Q: The target is a BadM/Rrf2 family transcriptional regulator from Alphaproteobacteria: MRLTQFTDFGLRALMRLAGAPDRAFATAELAREFGISRHHLAKVVARLASAGLVRTRRGGGGGLSLARPPEKITLGEVVRLLEADQALVECFATTGGGCTLLPDCRLKGRLARAEIAFLAELDRSTLADCAWKPRTA

The starting binder is a nanobody: EVQLVESGGGVVQPGRSLRLSCAASGFTLELYLMSWVRQAPGKGLEWIGDIGLGSYTNYNPSLKSLVTISRDDSTNTLYLQMNSLRAEDTAIYYCAKAHNEDGEDSFLWGKGTLVTVSS

How does it sit on the target?

A: The structures are predicted, and every binding outcome is computed from them rather than measured. Numbering runs sequentially along each chain, not by an antibody scheme.

The binder's loops gather around target Ser50. In CDR1, Leu31 rests on target Leu81, Tyr32 lies against Arg47 and Ser50, and Leu33 hydrogen bonds to Ser50, backbone to backbone. In CDR2, Leu53 nestles among target Leu53, Glu77 and Leu81, while Tyr56 covers Arg68 and Pro69. In CDR3, Ala98 and Asn100 meet target Ser50, and Asp105 bonds to Thr56 and Arg58. This design is the first template, the running best against which a variant is compared.

Q: What does E104Y in CDR3 do?

A: It is predicted to strengthen binding and becomes the template. Binder Glu104 only grazes target Arg58, whereas Tyr104 lies against it, plausibly because a ring offers arginine a broad surface. Contacts also shift elsewhere: binder Asn100, for example, trades a hydrogen bond to the target's Ser50 backbone for one to Thr56.

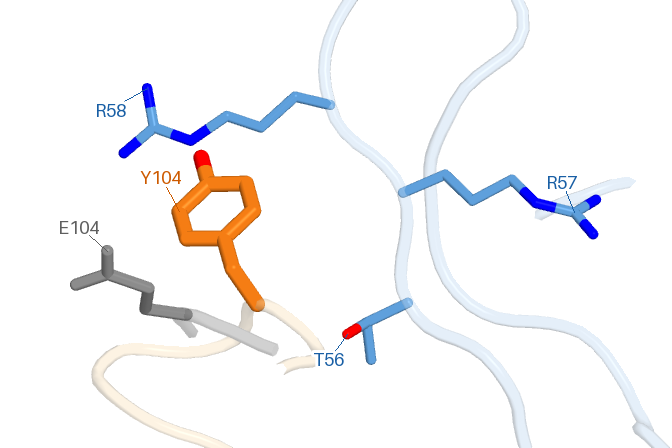
E104Y near target Thr56, Arg57 and Arg58, with the old binder overlaid on the new pose, the old side chain gray, the new one orange and target residues blue. Only one of the repeated predictions is pictured each time, with dashes for its possible hydrogen bonds; the description keeps to bonds found in a majority of the models.

Q: And G52A in CDR2?

A: Predicted binding is about the same, so the template stays. Binder Gly52 brushes target Ala51, and the added methyl makes only glancing contact with target Ala51, Gly52 and Arg68. Binder Leu53 regains a backbone bond to Ala51, without evident benefit.

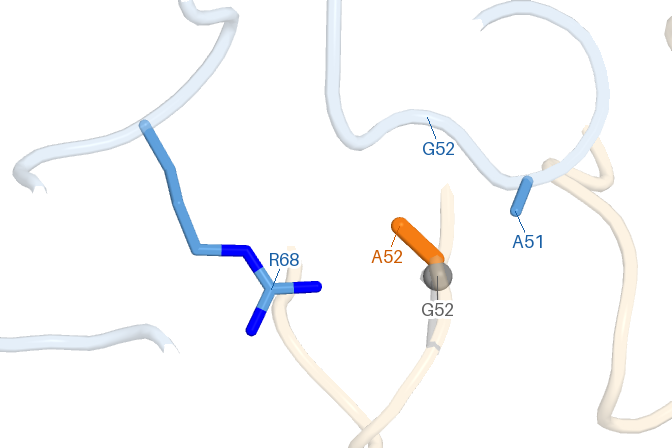
G52A beside target Ala51, Gly52 and Arg68.

Q: What about G52F/D105N?

A: The pair is predicted to weaken binding greatly, and no reliable pose emerges. Phenylalanine may be too bulky beside target Ala51, while asparagine may disturb the hydrogen bonds between binder Asp105 and target Thr56. This variant cannot separate the effects.

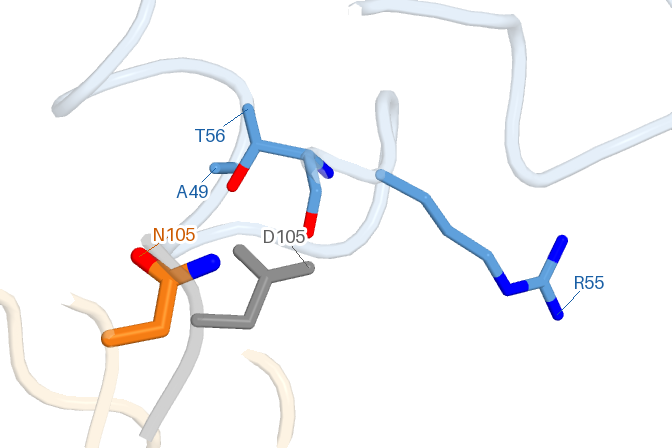
D105N overlaid on the earlier pose, with target Ala49, Arg55 and Thr56.

Q: How does L31V in CDR1 fare?

A: Much weaker binding is predicted. Binder Leu31 presses against target Leu81 and bonds through its backbone to Arg47, but Val31 merely skims Ser50, Ala51 and Leu81. Neighbouring Tyr32 also loses target Arg47. Valine is hydrophobic too, but probably too short for this patch.

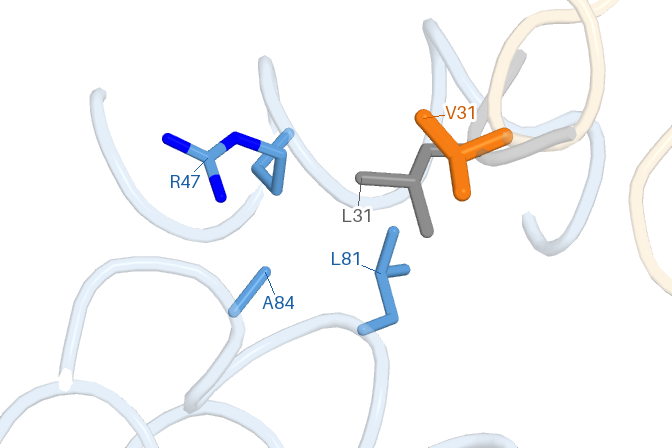
L31V with target Arg47, Leu81 and Ala84.

Q: What happens with A98K in CDR3?

A: This mutation is predicted to strengthen binding, and it joins E104Y in the template. Binder Ala98 sits against target Ser50, while Lys98 hydrogen bonds to the backbone of Ala49. Lysine's long reach probably brings its amine to a carbonyl near the helix end. The gain comes even though binder Asp105 gives up most of its hold on target Thr56.

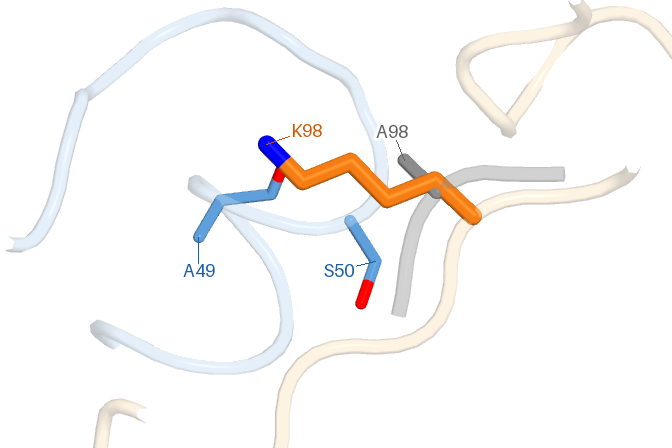
A98K beside target Ala49 and Ser50.

Q: And L31Q?

A: It is predicted to weaken binding sharply, leaving the binder's placement uncertain. A polar amide replaces the leucine resting on target Leu81. Together with the valine result, this suggests that the position needs both reach and hydrophobicity.

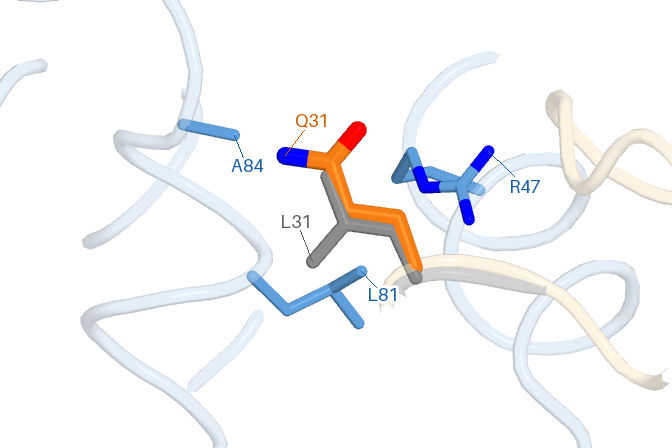
L31Q overlaid on the earlier pose, with target Arg47, Leu81 and Ala84.

Q: What does D105N do alone?

A: Predicted binding weakens drastically, with no dependable pose. Binder Asp105 hardly meets target Thr56 in this template, so the contacts do not explain the loss. Its negative charge may support the loop's shape or suit the nearby target arginines.

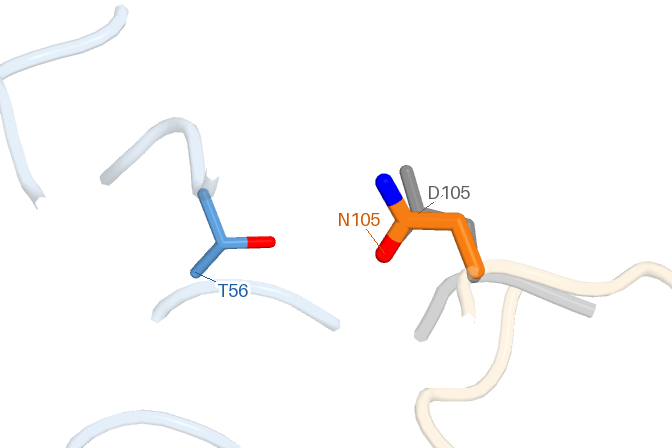
D105N overlaid on the earlier pose, with target Thr56.

Q: What about G103T in the same loop?

A: A large weakening is predicted, and the complex cannot be placed with confidence. Binder Gly103 uses its backbone to hydrogen bond to target Thr56. Glycine allows turns that branched threonine resists, which may be what positions that bond.

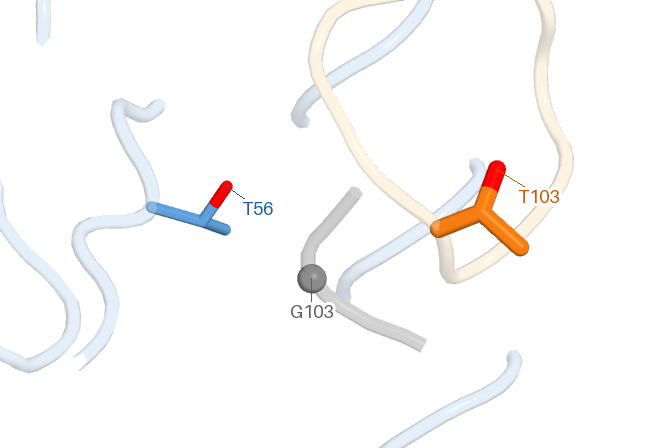
G103T overlaid on the earlier pose, with target Thr56.

Q: How does G52A/Y56W in CDR2 compare?

A: Together they are predicted to strengthen binding, and both enter the template. Binder Ala52 now fits against target Gly52, and Trp56 keeps tyrosine's contacts with target Arg68, Pro69 and Lys72, although binder Tyr104 no longer lies against Arg58. The larger ring may cover the proline and the long basic side chains better. G52A made little difference on an earlier template, but Y56W never appears alone, so the credit stays with the pair.

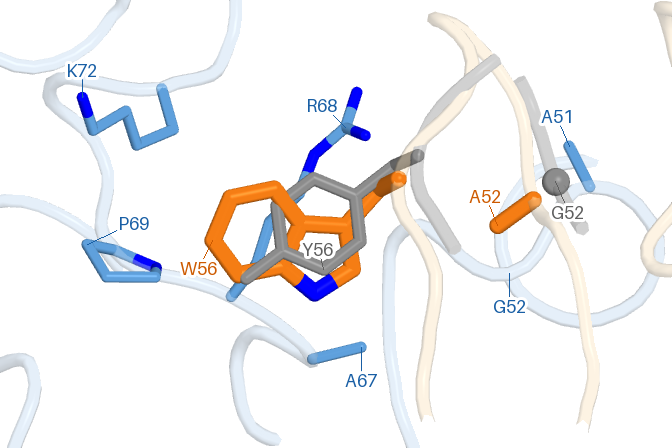
G52A/Y56W with target Ala51, Gly52, Arg68, Pro69 and Lys72.

Q: What does L53M do?

A: It is predicted to weaken binding severely. Binder Met53 keeps the backbone bonds to target Ala51 and Arg68 and still meets Glu77 and Leu81, but loses contact with the target's own Leu53. Branched leucine seems to fill this spot in a way that slender, flexible methionine does not.

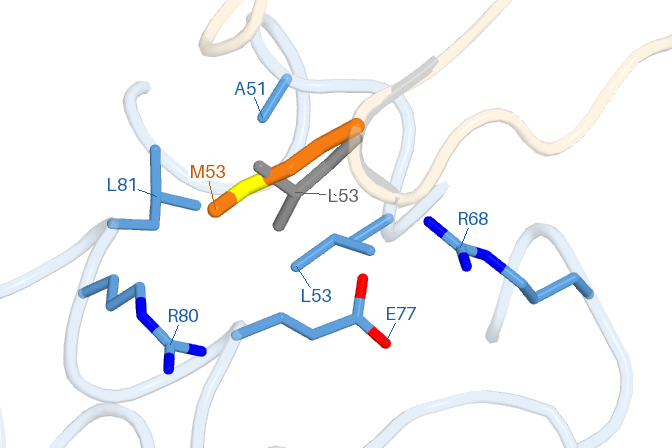
L53M among target Ala51, Leu53, Arg68, Glu77 and Leu81.

Q: And G54T/N100Y, spanning CDR2 and CDR3?

A: Binding is expected to be far weaker. Binder Thr54 adds hydrogen bonds to target Arg68 and Glu77, which glycine only brushed. Tyr100 reaches target Val45 but lacks asparagine's hydrogen bond to Thr56. Meanwhile, binder Ala52 loses target Gly52, and binder Leu53 and Gly103 lose their backbone bonds to Ala51 and Thr56, respectively. The larger side chains may gain contacts by displacing their neighbours.

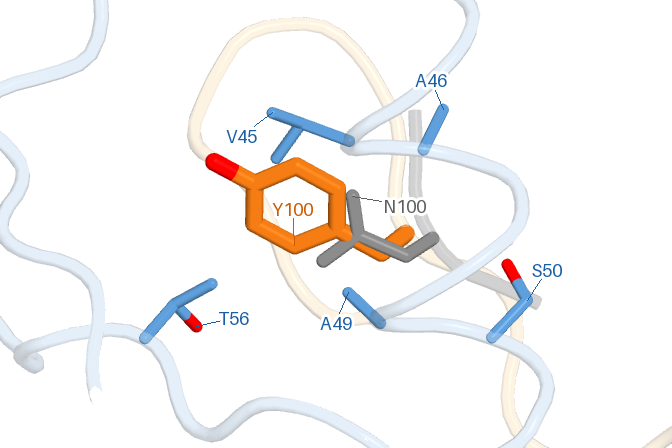
N100Y with target Val45, Ala46, Ala49, Ser50 and Thr56.

Q: What comes of Y32L/A52N?

A: This variant is predicted to weaken binding greatly and yields no trustworthy pose. In the template, binder Tyr32 lies on target Ser50 and binder Ala52 on target Gly52. Losing the ring, crowding an amide into a close fit, or both could be responsible.

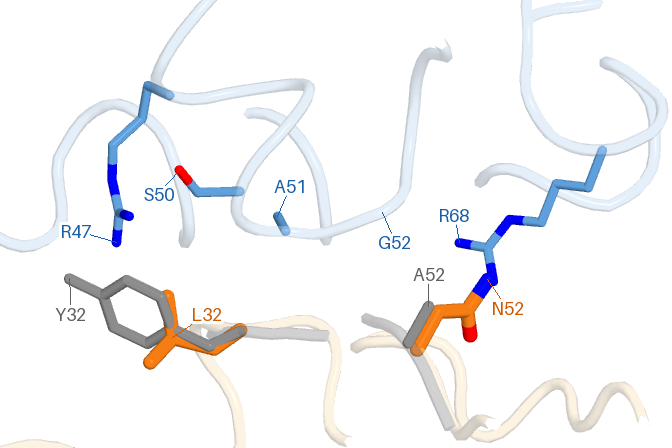
Y32L/A52N overlaid on the earlier pose, with target Arg47, Ser50, Ala51, Gly52 and Arg68.

Q: How about W56V?

A: Modelled binding falls steeply, and the binder's position is unresolved. Valine probably cannot span target Arg68, Pro69 and Lys72 as either tryptophan or tyrosine does.

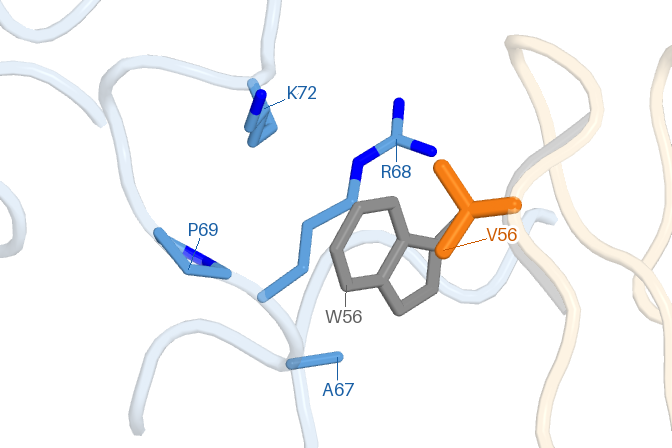
W56V overlaid on the earlier pose, with target Ala67, Arg68, Pro69 and Lys72.

Q: What is the effect of L33Y/L53N?

A: It is predicted to weaken binding. Binder Tyr33 preserves leucine's backbone bond to target Ser50 and its contact with Gly52. Binder Asn53 keeps its backbone bonds and touches target Ala51 and Leu81, but loses Leu53 and Glu77. That echoes the methionine result, though neither mutation is isolated here.

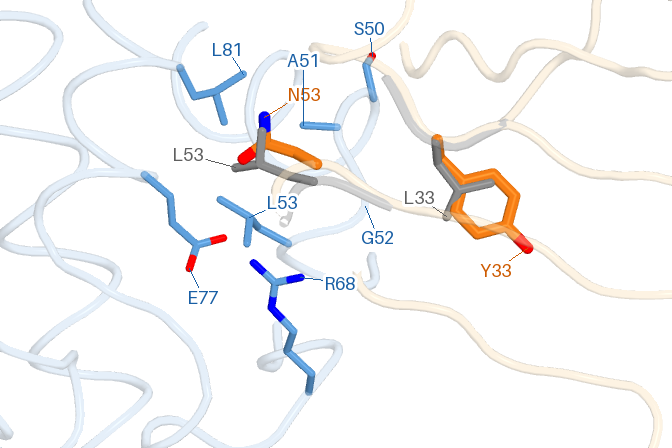
L33Y/L53N with target Ser50, Ala51, Gly52, Leu53, Glu77 and Leu81.

Q: And S55G/N100Y?

A: Weaker binding is predicted. Binder position 55 has no lasting target contact with either residue. Tyr100 again adds target Val45, while the hydrogen bonds from binder positions 100 and 103 to target Thr56 disappear. Their loss in both Tyr100 variants suggests that they matter, although Gly55 could also loosen CDR2.

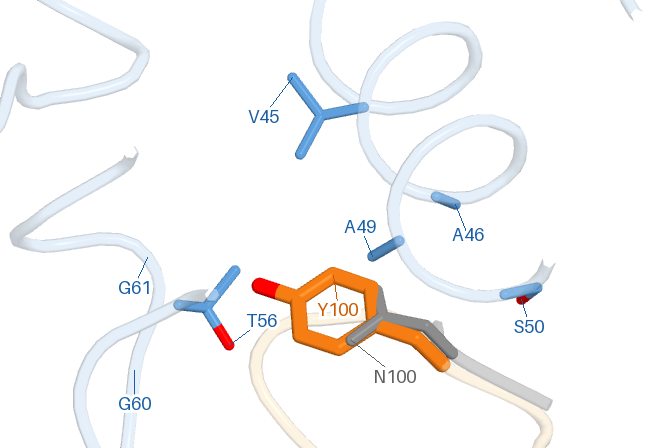
N100Y with target Val45, Ala46, Ala49, Ser50, Thr56, Gly60 and Gly61.

Q: What does Y32M do in CDR1?

A: It is predicted to weaken binding. Binder Met32 still lies against target Ser50, so the contacts offer no clear reason. A rigid ring may cover that surface or brace the loop better.

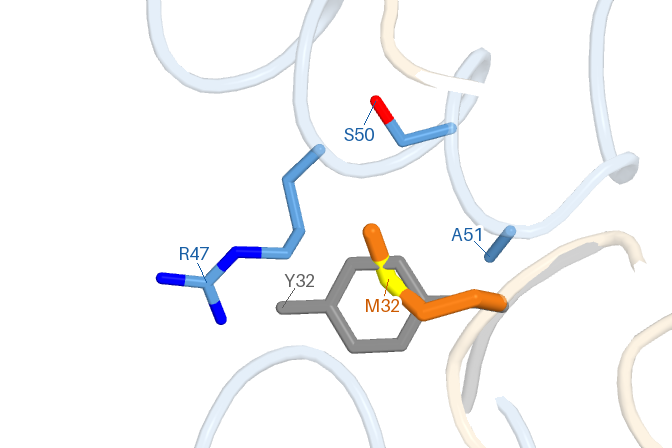
Y32M beside target Arg47, Ser50 and Ala51.

Q: And A52S?

A: Predicted binding is essentially unchanged, and the template keeps alanine. Binder Ser52 exchanges contact with target Gly52 for a hydrogen bond to Arg68, while binder Leu53 loses its backbone bond to Ala51. The gain and losses may cancel.

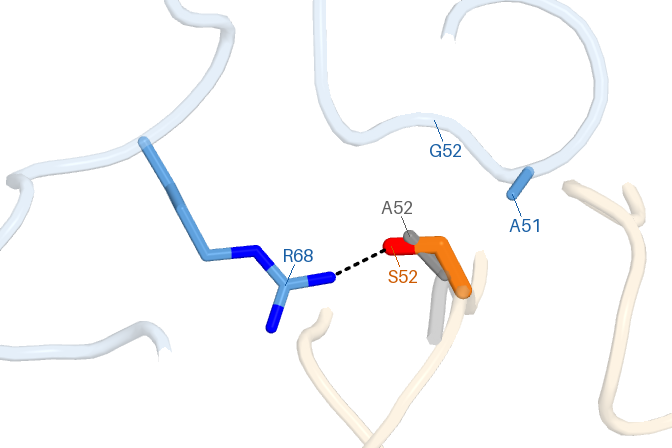
A52S beside target Ala51, Gly52 and Arg68.

Q: Which design ranks best overall?

A: The one carrying G52A/Y56W/A98K/E104Y, which has a confidently modelled interface and is predicted to bind far more strongly than the start: EVQLVESGGGVVQPGRSLRLSCAASGFTLELYLMSWVRQAPGKGLEWIGDIALGSWTNYNPSLKSLVTISRDDSTNTLYLQMNSLRAEDTAIYYCAKKHNEDGYDSFLWGKGTLVTVSS

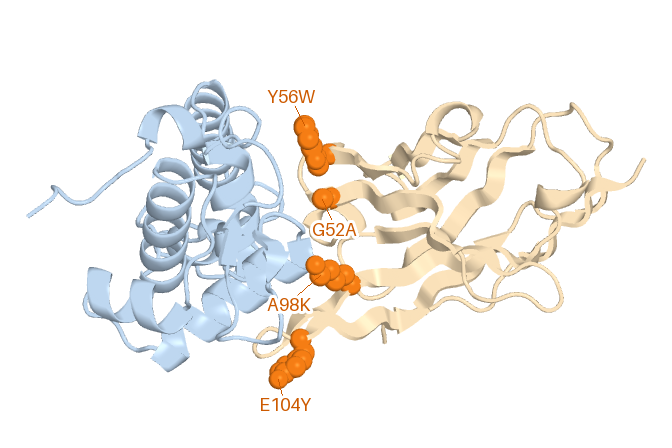
The whole final complex, with the target pale blue, the binder pale orange and side chains that differ from the start as orange spheres.

Q: What does this target want from a binder?

A: The predictions favor backbone hydrogen bonds to target Ser50, Ala51, Thr56 and Arg68, surrounded by closely fitting side chains. On the binder, that means leucine at 31 and 53 for the hydrophobic patch around target Leu81, tyrosine at 32, and a large aromatic at 56 across target Arg68, Pro69 and Lys72. Binder position 52 accepts small residues: glycine, alanine or serine.

In CDR3, they favor Lys98 reaching the target's Ala49 backbone, and Asn100 and Gly103 bonding to Thr56. Binder Tyr104 and Asp105 are also preferred, though neither is a main contact in the final complex.

They argue against shortening the leucines or making them flexible or polar, removing the rings at 32 and 56, neutralizing Asp105, and adding bulk that gains contacts at the expense of existing hydrogen bonds.